# Designing a nanobody against elongation factor 1-beta

The target is elongation factor 1-beta: MGMVAMTYKLNPNSEVEDINAESIAEAVKSLASDSYDIQAVDVKPLAFGLKFVQVHVVMSDKEGGLSDAFEEKMSLIHGVGEIEVLSMGLL

The starting nanobody, numbered sequentially like the target: QVQLQESGGGLVMTGGSLRLSCAVSGRTLSTLNMAWFRQAPGKEREFVSGMGRSGRTTYSADSVKDRFTISRDKTKNTVYLQMNSLKPEDTAVYYCAAGEGPWSFNRVDADGYAYWGQGTQVTVSS

The predicted pose of the binder on its target:
């Protein structure tokens, strides 16, 4: 059974004021499950005092829908805007 | 039937910017994963940047990240590629591509996209 490592950058939603990147990071950590092995969640500086959240997660590659579902869950977190995939690789 | 029409290519100097457009007909953007590929003479077609059908998730090749940004306008059913800081190495025919299903690990593989535009030429000169 193959595994895929995904690294995501969660950009702040430009339509939301006073985004708390640390709260976003905690919400991402709560998504851990048998399907989603969250390896790291880091808050990093972006620009002009804004921050983004970087997520490193491992999941199975046998289903095409696991990354879609994880990305959807993250998109529903308050303050999350565009989600960039920084890397993905088979393990 | 999905149809894709690219526009916005042209000649630009090194360091310049262009914005490519891909008008989509026959299906709404919310049902399609969209991507830009490019092919330089004598080279294989390569993935540039893509966007999942939700419009929230993007992925770009390392060679263009930080310079190229994919976006869309659902009211115009159009996908864009903003290309900044252009280099001679970016010279290629740029293709818009569309695919169905989960936007997953085949997102960089041309075989994951069933529908293709005819391409638009981008030429970057010194």

All structures and binding outcomes here come from computation, not from measurement.

## 1. R56K

Does R56K make this a better or a worse binder? A better one, the model predicts. In the binder's CDR2, R56 hydrogen-bonds to the backbone of target S75, V80 and G81. Lysine gives up the G81 bond but keeps the other two, along with the packing against S75 and a backbone-to-backbone bond with target I83. The contacts alone don't explain the gain. R56K carries forward into the running best.

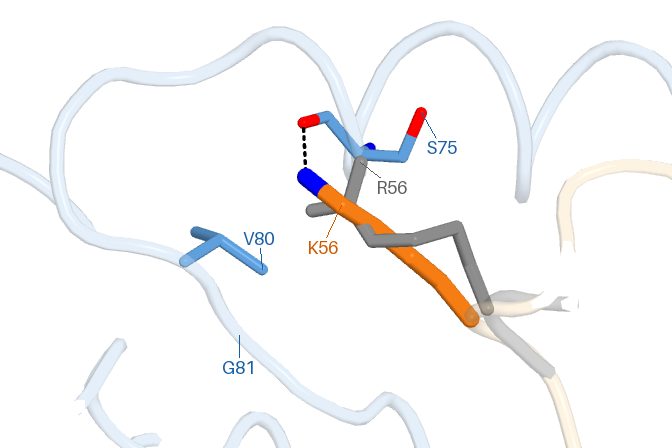
R56K beside target S75, V80 and G81, with the old side chain gray, the new one orange and target residues blue. These views use one predicted model apiece and draw its polar contacts as dashes; a bond that most other predictions lack is treated as absent in the text.

## 2. R107Y

Is R107Y a gain, a loss or neutral for binding? A large predicted loss. R107, in the binder's CDR3, forms a salt bridge with target E71, hydrogen-bonds to S67 and lies against M88. With tyrosine, the model cannot place the nanobody reliably. Losing the positive charge opposite E71 is a likely cause.

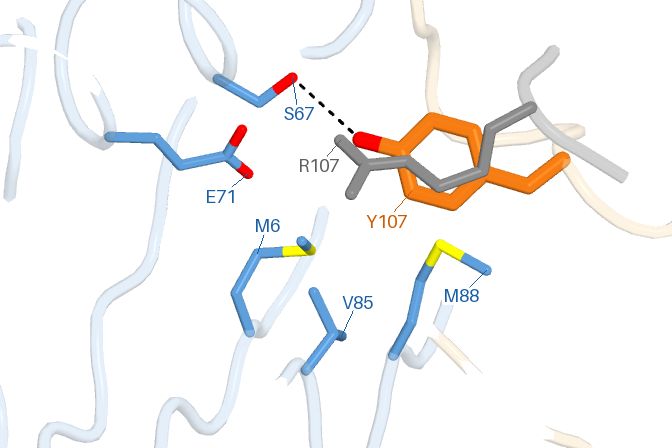
R107Y with target M6, S67, E71, V85 and M88.

## 3. R107L

Is complex formation favored or disfavored by R107L? Strongly disfavored, according to the model, and no dependable pose emerges. Leucine could in principle suit target M88, but it can supply neither the salt bridge to E71 nor the hydrogen bond to S67. Hydrophobic contact alone appears to be a poor substitute.

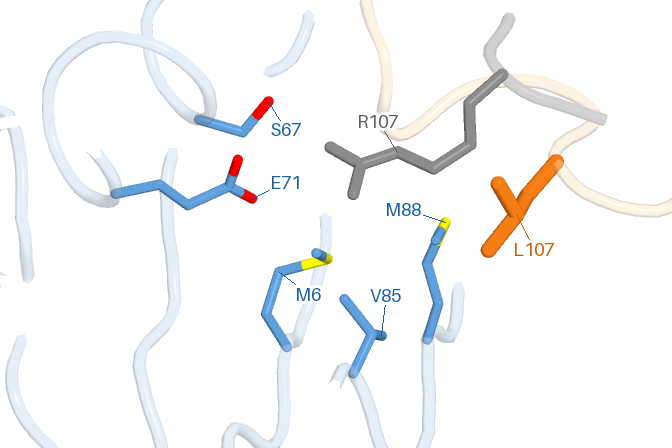
R107L near target M6, S67, E71, V85 and M88.

## 4. T57L/R107L

What's the verdict on T57L/R107L? Unfavorable, with much weaker binding expected. The binder's T57, in CDR2, rests against target E71, so this candidate changes two of that glutamate's partners and leaves the binding geometry uncertain. R107L is already very damaging alone, so we learn only that T57L does not rescue it.

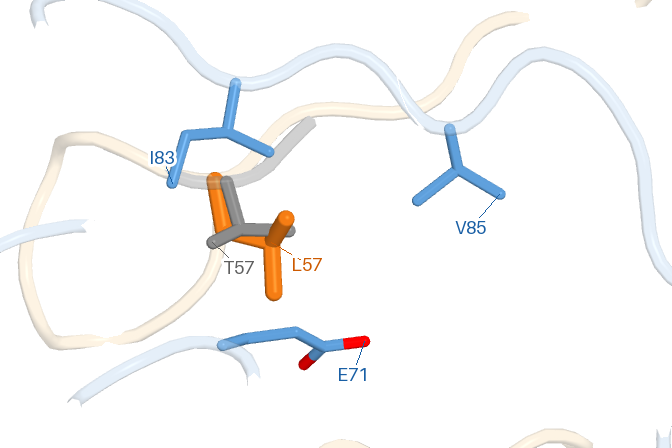
The T57L replacement with target E71, I83 and V85.

## 5. T57M

How does T57M fare against the running best? Far worse, in the prediction. Methionine keeps threonine's contact with target E71 and reaches on to Y8 and I83, while the binder's R107 loses its hydrogen bond to target S67. The long side chain may nudge the neighboring interface out of position. Touching more of the target does not guarantee a better fit.

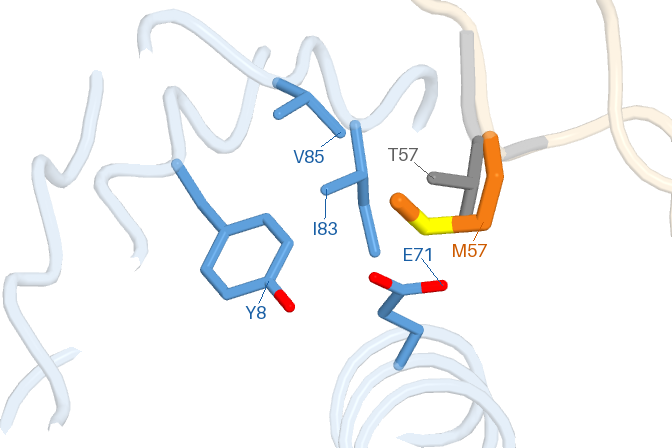
T57M among target Y8, E71, I83 and V85.

## 6. P102G

Would P102G leave us with a better or a worse binder? A worse one, as modelled. The CDR3 proline sits against G65 in a target loop, whereas glycine only grazes target D68. Proline restricts the backbone and glycine frees it, so the replacement may cost both a small contact surface and some of the loop's shape.

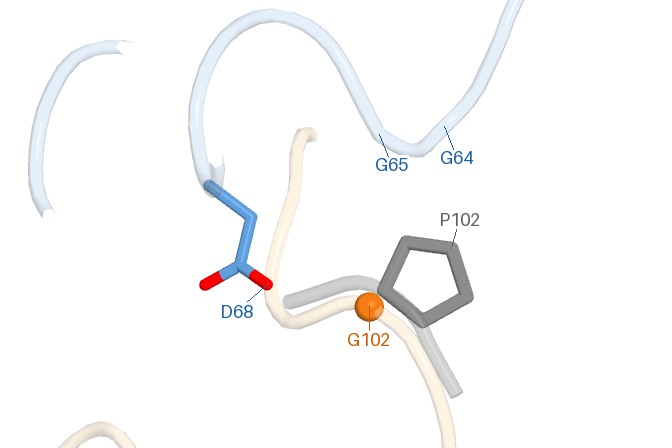
P102G alongside target G64, G65 and D68.

## 7. S54L/F105M

Does S54L/F105M count as a gain, a loss or neither? A computed loss. In CDR2, S54 has no lasting contact with the target, and leucine adds one with E72. In CDR3, F105 nestles among target V4, M6, M59, D61 and S67, but methionine holds none of these steadily. The bond from binder R107 to target S67 also disappears. Removing the ring from its partly hydrophobic patch is the likelier problem, though this candidate cannot separate the two replacements.

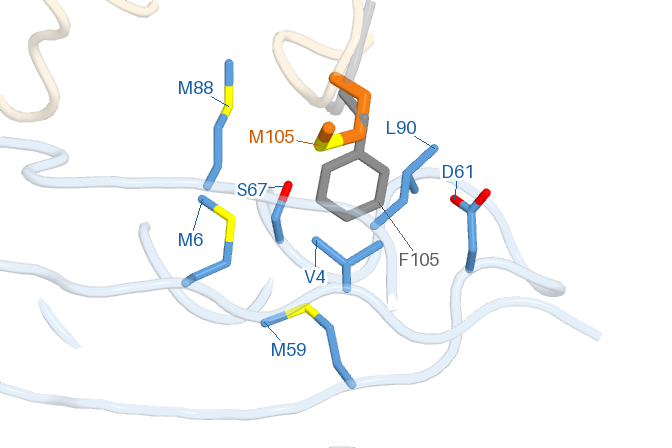
The F105M replacement with target V4, M6, M59, D61, S67, M88 and L90.

## 8. Y59G

Does Y59G favor or disfavor the complex? The model says it strongly disfavors it, and finds no convincing arrangement for the pair. The binder's Y59, in CDR2, covers target V85 and M88. Glycine removes that side chain entirely and may loosen the backbone next to binder T58, which hydrogen-bonds to a target strand.

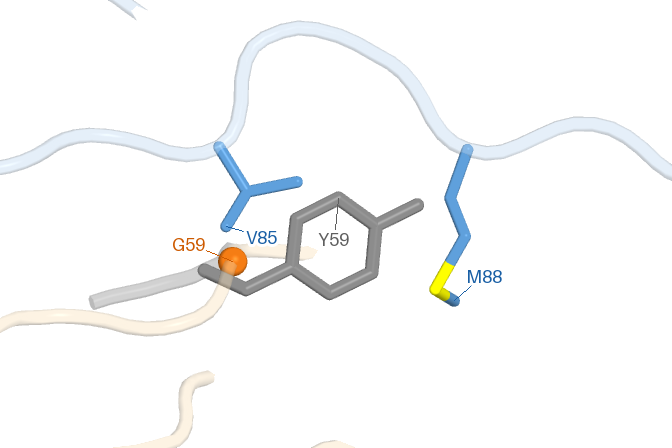
Y59G, laid onto the earlier design's pose, with target V85 and M88.

## 9. R53Q/T58S

Where does the verdict fall on R53Q/T58S? Binding is predicted to be much weaker, with no trustworthy pose. Both positions are in CDR2. R53 forms a salt bridge with target D68, which neutral glutamine cannot reproduce. T58 touches and hydrogen-bonds to target E82, while its backbone pairs with I83 and V85. Serine keeps the hydroxyl but lacks the branching that favors a strand shape. Either replacement, or both, could be responsible.

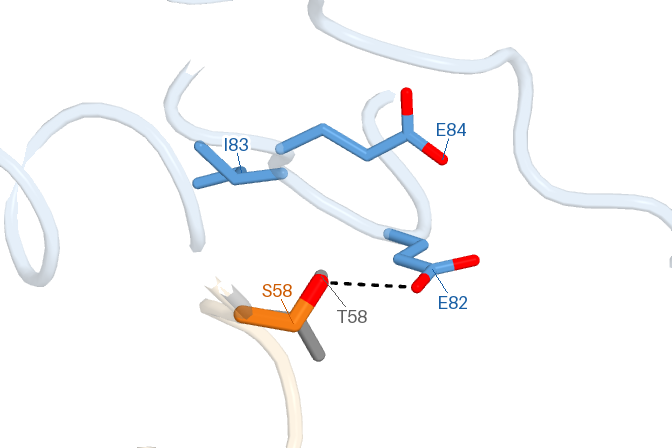
The T58S replacement beside target E82, I83 and E84.

## 10. W103D

How does W103D compare with the running best? It is expected to fare far worse, and the model no longer settles on a complex. The CDR3 tryptophan only brushes target S67, D68 and E71, but two of those residues are acidic. Aspartate probably brings charge repulsion, and the lost ring may also have supported the binder's own loop.

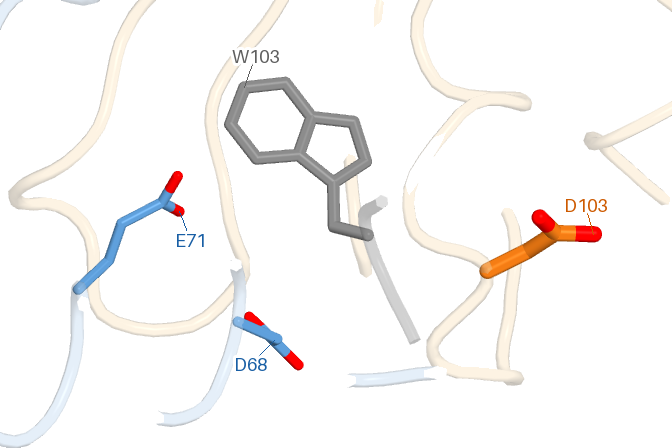
W103D, overlaid on the earlier design's pose, with target D68 and E71.

## 11. R107W

Is the binder better or worse with R107W? Much worse, by prediction, with its placement left unresolved. Tryptophan offers bulk and a hydrogen-bond donor, but no charge for target E71. Tyrosine, leucine and tryptophan all have the same effect here, which suggests that the site needs arginine's charged tip and flexible reach.

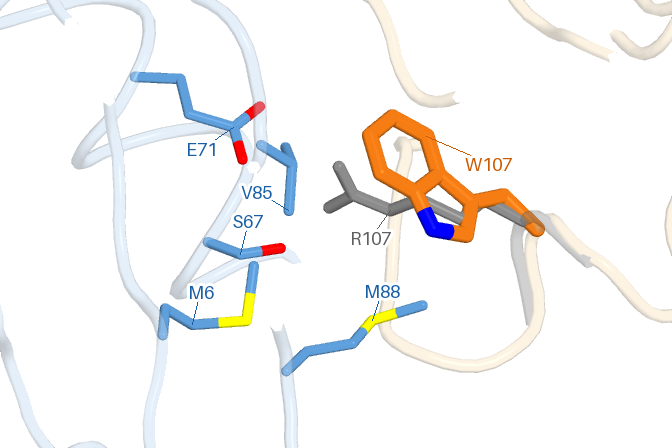
R107W with target M6, S67, E71, V85 and M88.

## 12. S104M

Should we label S104M a gain, a loss or neutral? A large loss in modelled binding. This CDR3 serine lies in light contact with target G64, G65 and S67, and methionine yields no reliable docking. Such faint contacts explain little, but a small residue so close to the target's backbone may have no room to grow.

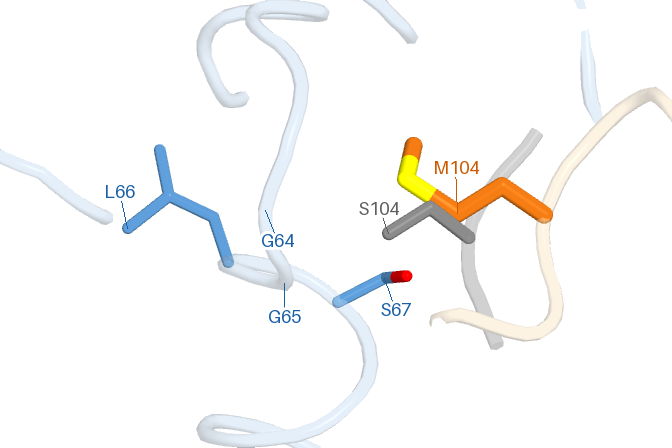
S104M next to target G64, G65, L66 and S67.

## 13. V108L

Is binding favored or disfavored by V108L? Disfavored, the model predicts. The CDR3 valine just reaches target M88, and leucine makes that contact firmer. Elsewhere, however, binder K56 loses its hydrogen bond to the backbone of target V80, and binder R107 loses its bond to S67. The extra bulk may shift the nanobody enough to outweigh the local benefit.

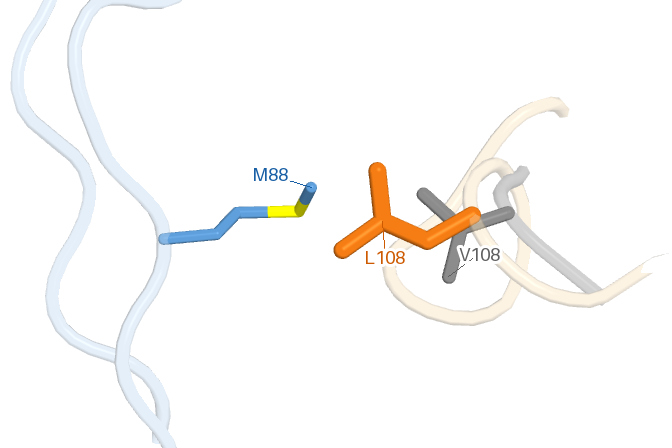
V108L beside target M88.

## 14. T57L

What's the verdict on T57L by itself? Unfavorable, with far weaker predicted binding even though the binder retains R107. Threonine's contact with target E71 gives way to an uncertain pose. Like methionine, leucine lacks threonine's branch at the first side-chain carbon and carries its bulk farther out, a shape that may fit poorly here.

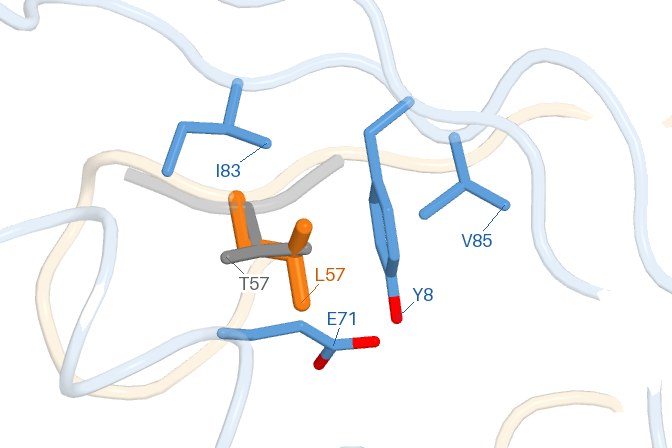
T57L with target Y8, E71, I83 and V85.

## 15. T58V

How does T58V fare relative to the running best? Better, in the model. Valine has nearly threonine's shape, with a methyl in place of the hydroxyl. It gives up the hydrogen bond to target E82, but lies against both E82 and E84 and keeps the backbone pairing with I83 and V85. Strand-friendly branching and contact with the glutamates' carbon chains seem to matter more than the lost bond. T58V joins R56K in the running best.

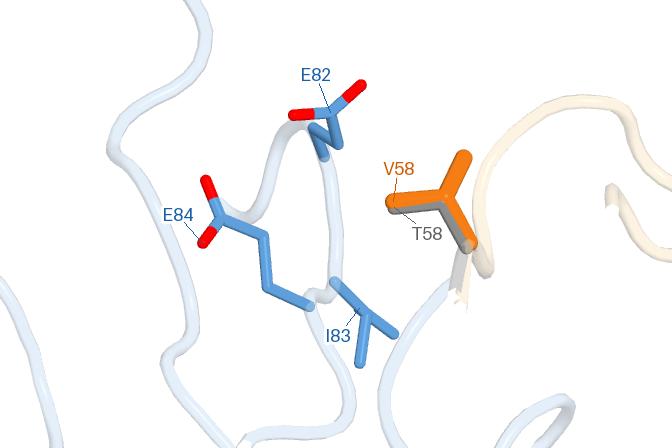
T58V against target E82, I83 and E84.

## 16. F105Y

Does F105Y give a better or a worse binder? A worse one, as computed. In the running best, F105 contacts target V4, M6, M59, D61, S67 and M88. Tyrosine keeps only V4 and D61 and picks up L90, while binder P102 loses a contact it now has with target D68. The added hydroxyl probably suits the methionine-rich patch poorly and displaces the ring.

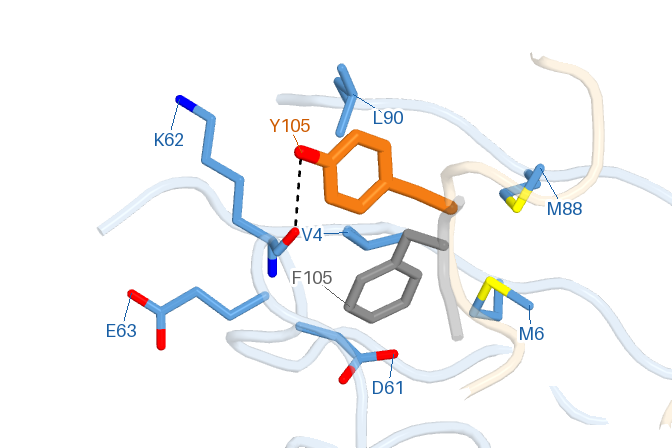
F105Y with target V4, M6, D61, K62, E63, M88 and L90.

## 17. Y59R/P102S

Is Y59R/P102S a gain, a loss or neutral? A large predicted loss, with no well-defined complex. Arginine puts a charge where the binder's tyrosine meets hydrophobic target V85 and M88. Serine replaces the rigid proline that rests against target G65 and D68. The result agrees with P102G in suggesting that proline matters, but neither replacement is tested alone.

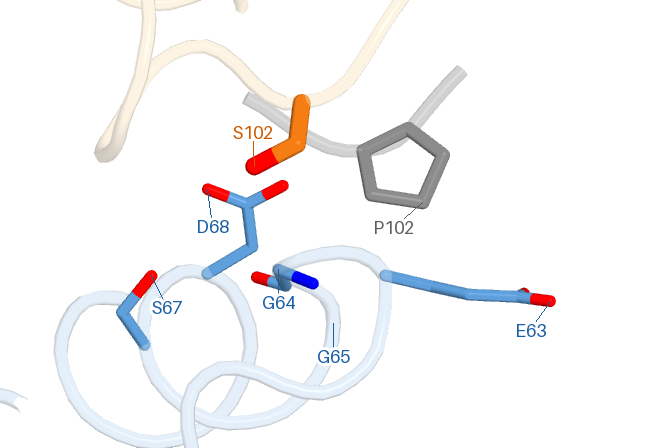
The P102S replacement near target E63, G64, G65, S67 and D68.

## 18. T57I/Y59Q

Is complex formation favored or disfavored by T57I/Y59Q? Strongly favored, the model predicts. Isoleucine keeps threonine's contact with target E71 and adds I83. Glutamine keeps tyrosine's contact with target V85 but lets go of M88. The binder's framework residue K65 also gains a hydrogen bond to the backbone of target L86.

Unlike leucine and methionine, isoleucine preserves threonine's branching, which may let it add hydrophobic contact without disturbing the strand. The smaller glutamine may allow the framework to come closer. Neither replacement can be credited separately, and both carry forward.

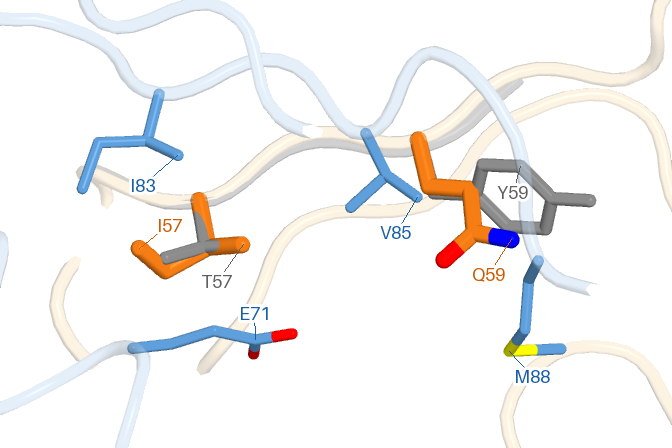
T57I/Y59Q with target E71, I83, V85 and M88.

## The final design

The best design overall is R56K/T57I/T58V/Y59Q. It has a confidently modelled interface and is predicted to bind far better than the starting nanobody.

Its sequence is: QVQLQESGGGLVMTGGSLRLSCAVSGRTLSTLNMAWFRQAPGKEREFVSGMGRSGKIVQSADSVKDRFTISRDKTKNTVYLQMNSLKPEDTAVYYCAAGEGPWSFNRVDADGYAYWGQGTQVTVSS

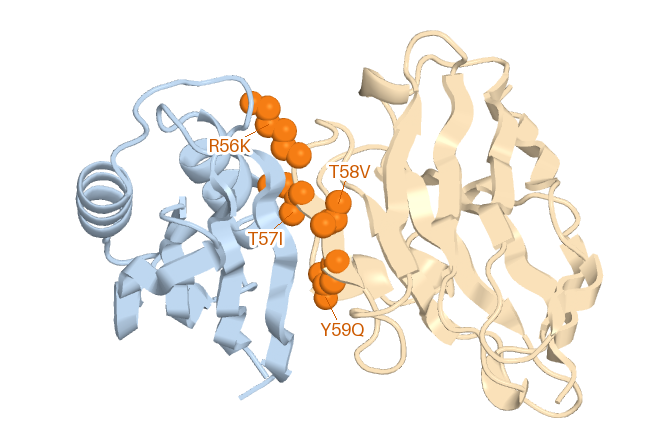
The final complex, with the target pale blue, the binder pale orange and the side chains that differ from the start as orange spheres.

## What this target wants from a binder

The predictions favor a CDR2 that pairs with the target's strand, through backbone hydrogen bonds from binder positions 56 and 58 to target I83 and V85. Lysine is preferred to arginine at binder position 56, and valine to threonine at 58. Position 57 seems to need a side chain branched close to the backbone, and isoleucine there works well together with glutamine at 59, which keeps contact with target V85.

They also favor positive charges facing the target's acidic helix. Binder R107 pairs with target E71 and tolerates none of the replacements tried. Binder R53 pairs with target D68 and looks worth keeping, though it is never changed alone. In CDR3, phenylalanine is preferred at 105 for the patch around target V4, M6, M59 and M88, supported by a rigid P102, an aromatic W103 and the small S104 and V108.

The models argue against uncharged residues at binder position 107, aspartate at 103, glycine at 59 or 102, leucine or methionine at 57, a hydroxyl on the ring at 105, and extra bulk at 104 or 108.